# Fitting a minibinder to aspartate 1-decarboxylase

A protein surface that mixes charged groups, exposed backbone and small nonpolar patches poses a chemical problem: a binder must displace water from it and compensate each polar group it buries. Here that surface belongs to aspartate 1-decarboxylase, and the binder is a helical protein of 74 residues. Every structure and binding outcome below is computed, not measured.

Target sequence: MELSVLKAKIHRAVVTEADLHYVGSITIDQDLMDAAGLLSYEKVLVADIDNGNRLETYIIAGPRGSGIICLNGASARLVSPGDRVIVMAFCTMSPEEAKTHRPTVVFVDDKNVISEITYYEEHGMIG

Starting binder: GLSPAEEELEEALIRRLSSIIHINAKKSEEEVMELVREEIASDEYSQLPSATLARAEKNAKELIKKVKEKLARQ

This is the structural model for those sequences.
């Protein structure tokens, strides 16, 4: 039996752009990808805190230090620049592996500057 | 003060340094400071005033200490 569990997330990042004309993806500052252990083309779930929309897409790397979080293509219809989003990646593992698994959680401020990286998540955490 | 273009560049430097520090938090303080100094010295930031670059380095050193203290308590 294989479980789908949280591998990593970027918590409350600010959407910097939303562009209908680009190929559908989410562009993420490569530094944020590295901090979360995310690779180009990985599938992610994006939850928009400001409007409640959720979408699945894949990652494209953006310039390091840019702070970019850009929703491209059809995804741009579901968010607005300035919205805060949670970007989540999942992985598969056995229940035995899941017992010791620790997700990577990247917290950012309102300029998408990393403020903290943790390897756990508990009820009530605020980034 | 800084021009709008210089402010934007300083913001990018702040993001880069915070990322370098948090991603490399398990390395020694001196190893992380070497990475910080290399980034500050890059041509990308050469138009920033020397006082701005010096302040960025000082703030990075303080941030490294705070990040390592938090890591030790996890």
């Amino acid at each position: 039996m294989e479980l789908s569990v949280l591998k990593a997330k970027i918590h409350r990042a600010v959407v910097t752009e939303a562009d209908l004309h680009y190929v559908g993806s989410i562009t993420i500052d490569q530094d944020l990808m590295d901090a979360a252990g995310l690779l180009s083309y990985e599938k992610v779930l994006v939850a928009d805190i400001d409007n409640g929309n959720r979408l699945e897409t894949y990652i494209i790397a953006g310039p390091r230090g840019s702070g970019i979080i850009c929703l491209n293509g059809a995804s741009a219809r579901l968010v607005s620049p300035g919205d805060r989003v949670i970007v989540m990646a999942f992985c598969t593992m056995s229940p035995e592996e899941a017992k010791t698994h620790r997700p990577t959680v990247v917290f950012v401020d309102d300029k998408n500057v990393i403020s903290e990286i943790t390897y756990y998540e508990e009820h009530g955490m605020i980034g | 003060g800084l021009s709008p273009a210089e402010e934007e560049l300083e913001e990018a430097l702040i993001r880069r340094l915070s990322s370098i520090i948090h991603i490399n938090a398990k390395k020694s303080e001196e190893e992380v400071m070497e990475l910080v100094r290399e980034e500050i010295a890059s041509d990308e930031y050469s138009q920033l005033p020397s006082a701005t670059l010096a302040r960025a380095e000082k703030n990075a050193k303080e941030l490294i200490k705070k990040v390592k203290e938090k890591l030790a308590r996890q």

Each step makes swaps in the template, meaning the best design so far. Target residues are labelled as such, and all others belong to the binder.

## Step 1: Glu11Arg and Arg16Glu

Both swaps reverse charges on helix 1. Glu11 forms a salt bridge with target Lys111, while Arg16 forms one with target Asp31 and lies against target Arg64 and Gly65.

Following these swaps, the complex shows severely impaired predicted binding. No reliable pose emerges, plausibly because both salt bridges become like-charge pairs. The starting design remains the template.

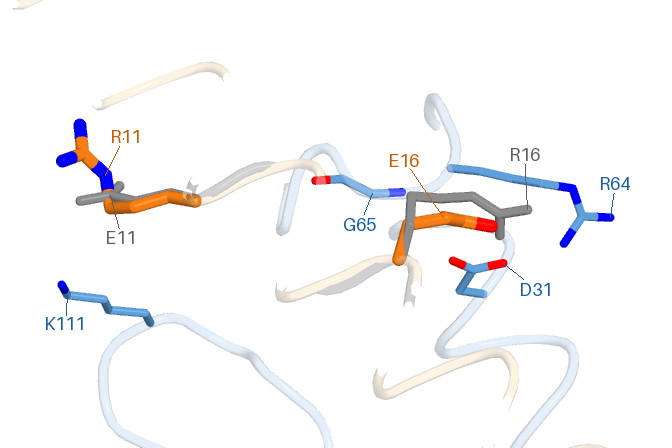
Arg16Glu and Glu11Arg are overlaid on the template's pose, with old side chains gray, new ones orange, and target Asp31, Arg64, Gly65 and Lys111 blue. Throughout, dashed lines are the polar contacts of just the one model drawn; some don't hold up in repeat predictions, and the text doesn't count them.

## Step 2: Arg15Met and Gln74Phe

Arg15, on helix 1, hydrogen-bonds to the backbone of target Gly65 and Lys111 and rests on target Gly65, Ser66, Gly67 and Val113. The terminal Gln74 contacts target Tyr120.

Of the two designs, the better predicted binder is the template, by far. Met15 keeps the packing without the hydrogen bonds, and Phe74 only grazes target Tyr120. Filling the space at position 15 may not suffice, although either swap could contribute.

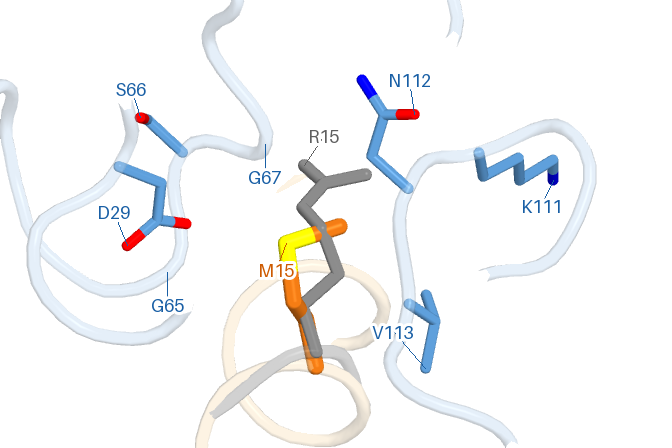
Arg15Met is shown with target Gly65, Ser66, Gly67, Lys111 and Val113.

## Step 3: His22Phe and Ala51Ser

His22, on helix 1, lies along target Ile114 through Ile117 and hydrogen-bonds to the backbone of target Ser115. Ala51, on helix 3, has no lasting target contact.

The predicted consequence is preserved binding, so the template stays. Phe22 covers the same stretch without the hydrogen bond, and Ile23 loses contact with target Asp34. Ring packing appears to matter more at position 22 than polarity.

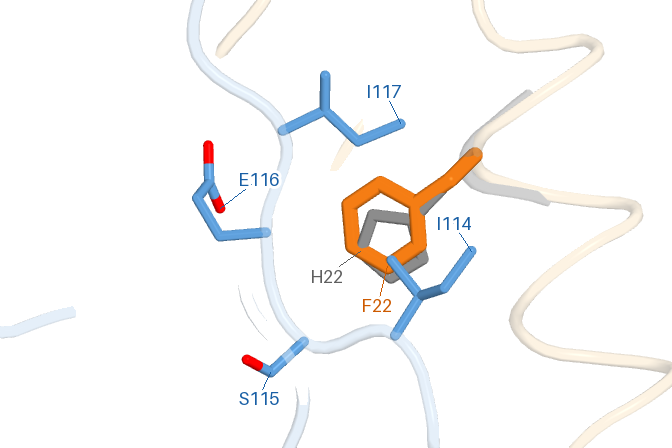
His22Phe is shown beside target Ile114 through Ile117.

## Step 4: Ala12Pro and Ile23Ala

Both positions are on helix 1, where Ala12 brushes target Gly65 and Ile23 sits against Asp34 and Ala35 of a target helix.

Once these swaps are made, the binder is expected to grip far more loosely than the template, and its placement becomes uncertain. Proline may disrupt the helix and alanine may leave a gap, but the effects cannot be separated.

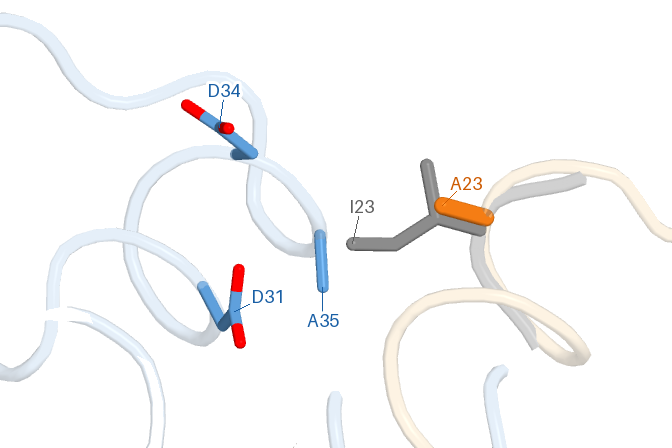
Ile23Ala is shown near target Asp31, Asp34 and Ala35.

## Step 5: Ala12Asn and Lys70Arg

Ala12 makes only marginal contact with target Gly65, as does Lys70, on helix 3, with target Glu116.

The variant's modelled interaction gains strength, and it becomes the template. Asn12 settles against target Gly65, while Arg70 leans on target Glu116 and hydrogen-bonds to the backbone of target Ser115. Either fuller contact could explain the gain.

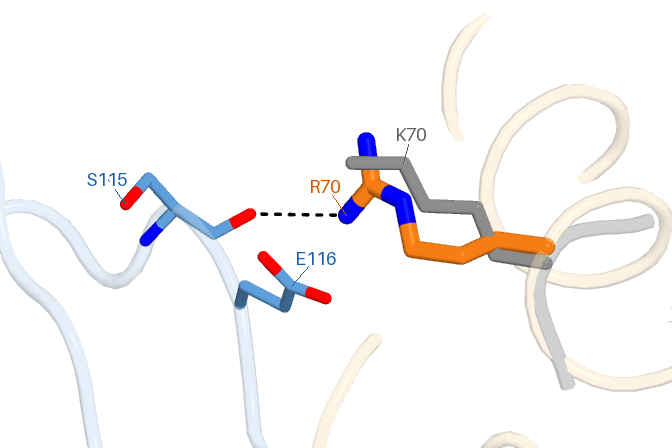
Lys70Arg is shown with target Ser115 and Glu116.

## Step 6: His22Phe and Ser46Gly

His22 still covers target Ile114 through Ile117, with its backbone hydrogen bond. Ser46 occupies a loop without steady target contact.

Predicted binding moves in neither direction, and neither swap is kept. Phe22 again retains the packing alone, suggesting that the hydrogen bond is dispensable. Gly46 adds no contact.

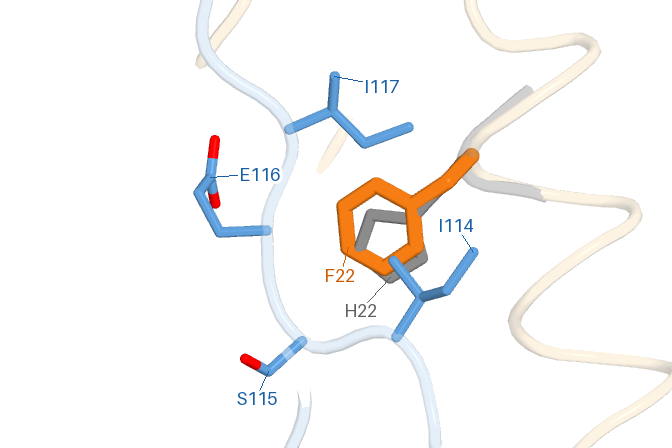
His22Phe appears alongside target Ile114, Ser115, Glu116 and Ile117.

## Step 7: Ile23Leu, Tyr45Phe and Arg70Lys

Ile23 contacts target Asp34 and Ala35, and Arg70 engages target Ser115 and Glu116. The loop residue Tyr45 has no regular partner on the target.

Following these swaps, predicted binding is essentially unchanged, and the template stands. Leu23 keeps isoleucine's contacts, Phe45 makes none, and Lys70 loses the backbone hydrogen bond. Ser19 gains a hydrogen bond to target Asp31. Either the changes offset each other or Arg70 contributes little.

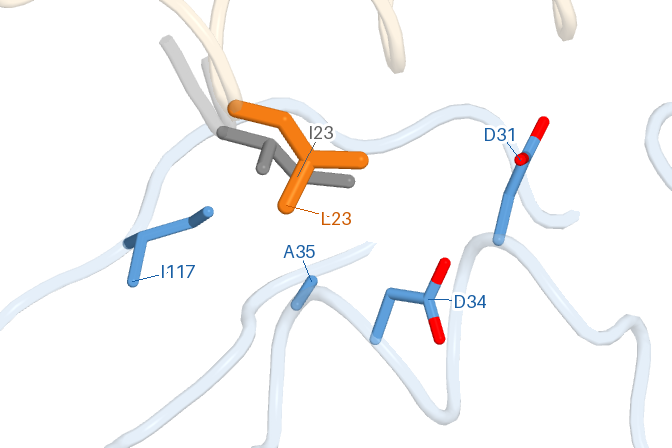
Ile23Leu is shown with target Asp31, Asp34, Ala35 and Ile117.

## Step 8: His22Phe and Ile23Leu

These neighbours face different parts of the site: His22 meets target Ile114 through Ile117, and Ile23 meets target Asp34 and Ala35.

Between template and variant, neither is the better predicted binder, so the template stays. Both new residues preserve the packing, which probably explains the tolerance. Elsewhere, Arg15 reaches target Asn112 and Ser19 hydrogen-bonds to target Asp31, while Arg70 loses its hydrogen bond.

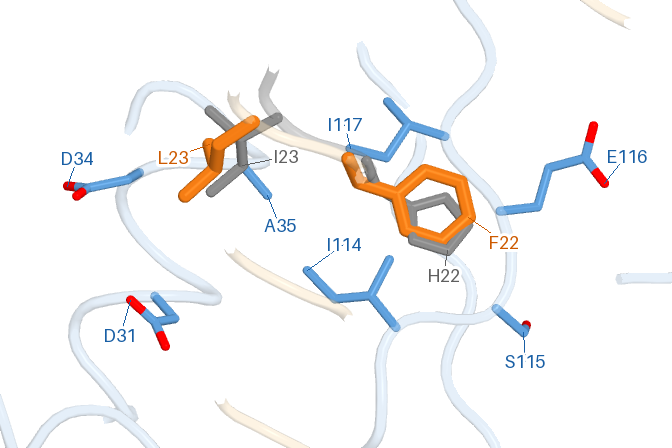
His22Phe and Ile23Leu are shown with target Asp31, Asp34, Ala35 and Ile114 through Ile117.

## Step 9: His22Phe and Val32Ile

The swap of His22, which lies on target Ile114 through Ile117, now accompanies one at Val32, a helix 2 residue without stable target contact.

The computed consequence is binding of similar strength, and the template is retained. Phe22 packs as before and Ile32 stays out of the interface. Positions 22 and 70 both lose their hydrogen bonds to target Ser115, so neither bond seems essential.

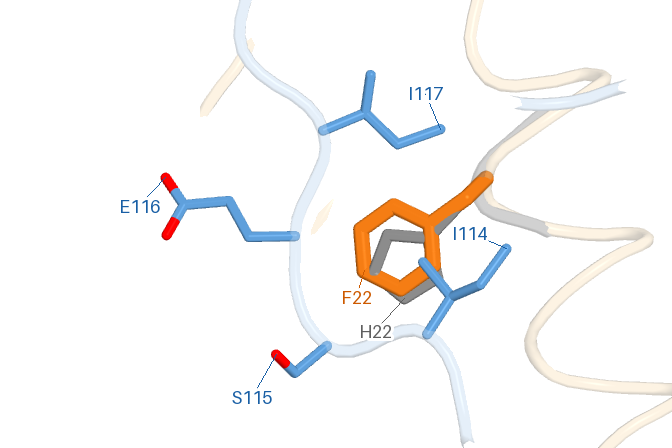
His22Phe is drawn against target Ile114 through Ile117.

## Step 10: Arg15Trp, Arg16Gln and Arg70Asn

Here Arg15 hydrogen-bonds to the backbone of target Gly65, Ser66 and Lys111. Arg16 pairs with target Asp31, and Arg70 contacts target Ser115 and Glu116.

With these swaps made, the binder is predicted to hold the target much more loosely, and no dependable pose is found. Removing three arginines sacrifices charge and hydrogen-bond donors, and tryptophan may also fit poorly against the target's loops.

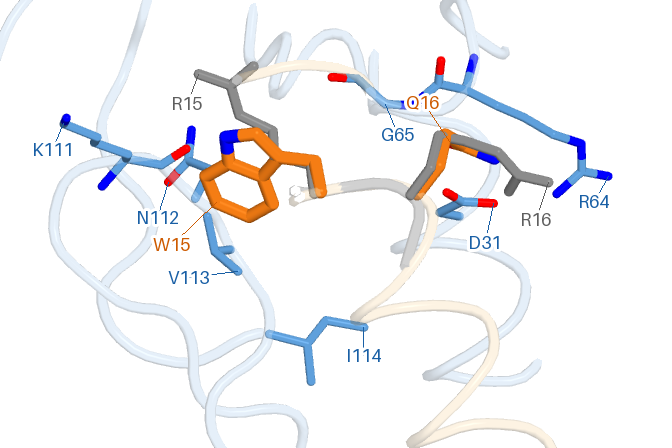
Arg15Trp and Arg16Gln are overlaid on the template's pose near target Asp31, Arg64, Gly65 and Lys111.

## Step 11: Asn12His, His22Phe and Ala56Leu

Asn12 rests on target Gly65, and His22 on target Ile114 through Ile117. Ala56, on helix 3, makes no consistent target contact.

The predicted interaction gains strength over the template, and all three swaps carry forward. His12 keeps its predecessor's contact and adds a hydrogen bond to the backbone of target Arg64. Phe22 covers its usual stretch, Leu56 gains no partner, and packing against target Asp31 passes from Arg16 to Ile23. Since earlier Phe22 variants are neutral, His12 is a plausible source of the gain, though Leu56 could act indirectly.

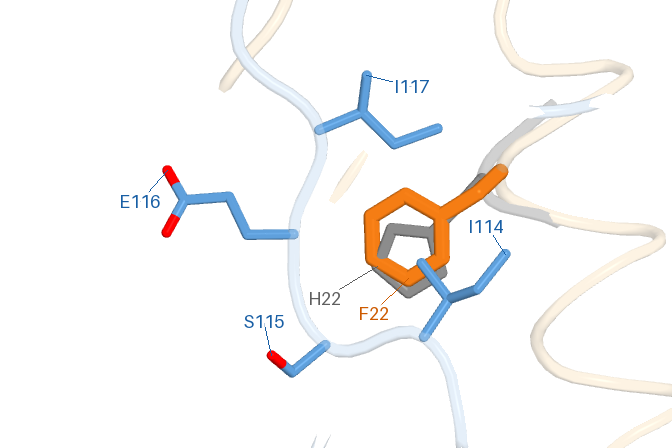
His22Phe is shown next to target Ile114, Ser115, Glu116 and Ile117.

## Step 12: Arg15Gln and Gln74Phe

Arg15 spans two target loops, hydrogen-bonding to the backbone of target Gly65 and Lys111. Gln74 now just skims target Arg102.

Predicted binding moves sharply downward. Gln15 retains only target Val113, while His12 and Ile14 lose their contacts. Phe74 finds target Thr118 and Tyr119, and Leu71 also meets the latter, but these additions do not compensate. Glutamine is probably too short to link the loops.

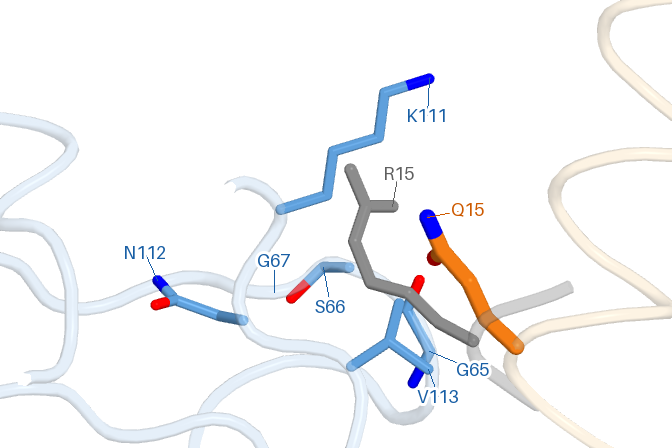
Arg15Gln is shown with target Gly65 through Gly67 and Lys111 through Val113.

## Step 13: Glu11Asp and Ile23Glu

Glu11 forms its salt bridge with target Lys111, and Ile23 lies against target Asp31, Asp34 and Ala35.

Following these swaps, the modelled complex shows greatly impaired binding. Asp11 keeps the salt bridge, whereas Glu23 loses the packing and brings negative charge close to both target aspartates. Repulsion there is the likelier cause, although it is not tested alone.

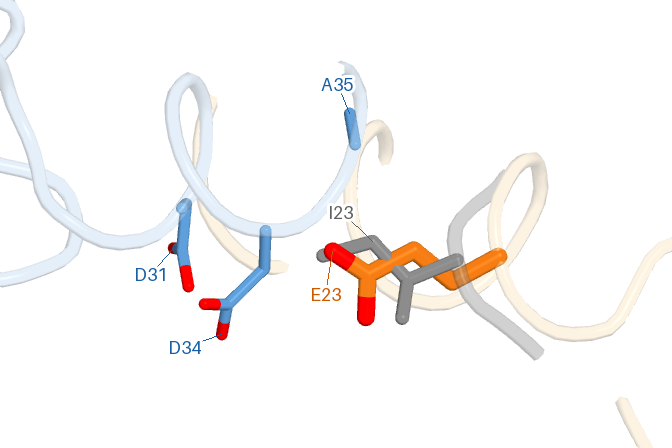
Ile23Glu is shown beside target Asp31, Asp34 and Ala35.

## Step 14: His12Phe, Ser19Gln and Arg70Leu

His12 hydrogen-bonds to the backbone of target Arg64. Ser19, on helix 1, sits against target Asp31, and Arg70 now scarcely reaches target Glu116.

Of the two designs, the template is much the better predicted binder, and the variant has no trustworthy pose. Phenylalanine cannot supply histidine's hydrogen bond, and glutamine may crowd a space that suits serine.

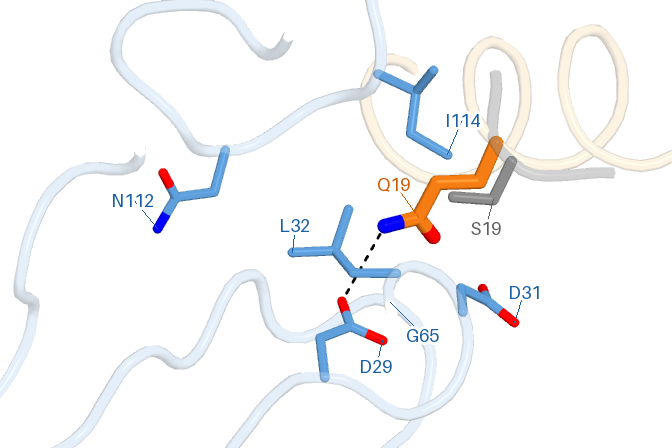
Ser19Gln is shown among target Asp29, Asp31, Leu32 and Ile114.

## Step 15: Ile14Val, Ile23Met and Arg70Ile

Ile14, on helix 1, touches target Val113. Ile23 covers target Asp31, Asp34 and Ala35, while Arg70 grazes target Glu116.

The predicted consequence is weakened binding, though less drastically than in the previous step. Val14 and Met23 keep the same partners, Ile70 has none, and Ser19 gains a hydrogen bond to target Asp31. These contacts do not readily explain the decline.

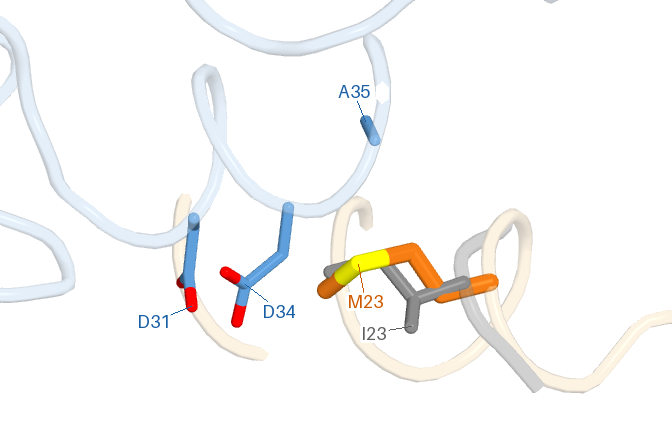
Ile23Met is drawn with target Asp31, Asp34 and Ala35.

## Step 16: Glu11Trp, Arg15Leu and Arg70Tyr

Glu11 pairs with the side chain of target Lys111, while Arg15 bonds to its backbone and that of target Gly65. Arg70 lightly touches target Glu116.

Once these swaps are made, the expected grip is far looser than the template's. The variant cannot be placed with confidence, perhaps because tryptophan and leucine cannot reproduce those polar links.

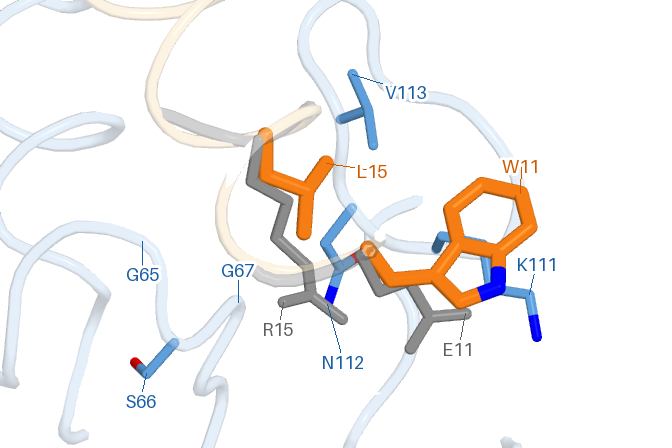
Arg15Leu and Glu11Trp are overlaid on the template's pose near target Gly65, Lys111 and Val113.

## Step 17: His12Asp and Ser18Phe

Both helix 1 residues hydrogen-bond to backbone, His12 at target Arg64 and Ser18 at target Ile114.

The predicted interaction loses much of its strength against the template, leaving no well-defined pose. Neither new side chain normally donates a hydrogen bond, and the bulk of Phe18 may push the helix off the target.

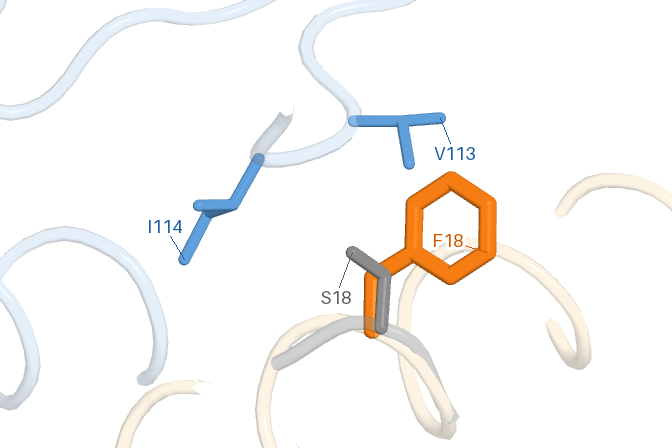
Ser18Phe is overlaid on the template's pose beside target Val113 and Ile114.

## Step 18: Arg15Ser, Phe22His and Ile23Lys

Arg15 links the loops bearing target Gly65 and Lys111, Phe22 covers target Ile114 through Ile117, and Ile23 meets target Asp31, Asp34 and Ala35.

The direction of predicted binding is steeply downward, with no reliable pose. Histidine at position 22 is tolerated in earlier designs, so suspicion falls on serine's short reach and the loss of isoleucine. Any attraction between Lys23 and the target's aspartates appears insufficient to compensate.

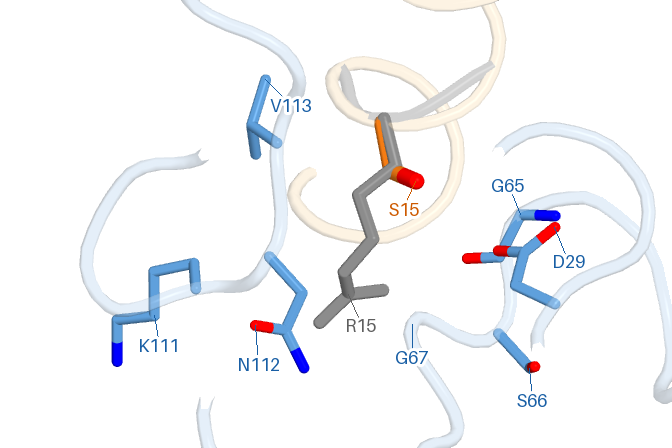
Arg15Ser is overlaid on the template's pose near target Gly65 through Gly67 and Lys111 through Val113.

## The resulting design

The best design overall comes from step 11 and differs from the start by Ala12His, His22Phe, Ala56Leu and Lys70Arg. It is predicted to bind far better than the starting design, through a confidently modelled interface.

Final binder: GLSPAEEELEEHLIRRLSSIIFINAKKSEEEVMELVREEIASDEYSQLPSATLARLEKNAKELIKKVKERLARQ

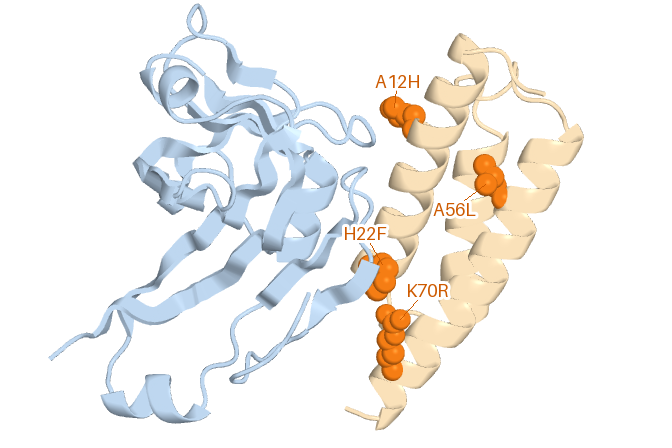
The whole final complex shows the target in pale blue, the binder in pale orange, and side chains that differ from the start as orange spheres.

## What this target wants from a binder

The predictions favor an interface carried by helix 1, with arginine at position 15 linking the backbones of two target loops. Every variant lacking it fares far worse, although each also carries other swaps. Around it, the favored design pairs Glu11 with target Lys111 and Arg16 with target Asp31. His12 and Ser18 hydrogen-bond to target backbone, and small side chains seem to suit positions 18 and 19.

Packing completes the site. Ile14 meets target Val113, position 22 accepts the ring of either histidine or phenylalanine, and position 23 takes isoleucine or leucine. Position 70 tolerates lysine or arginine.

The predictions argue against reversing the salt-bridge charges, placing proline within helix 1, enlarging the two serines, or bringing an acidic side chain near target Asp31 and Asp34. Above all, they favor keeping the long, charged hydrogen-bond donor at position 15.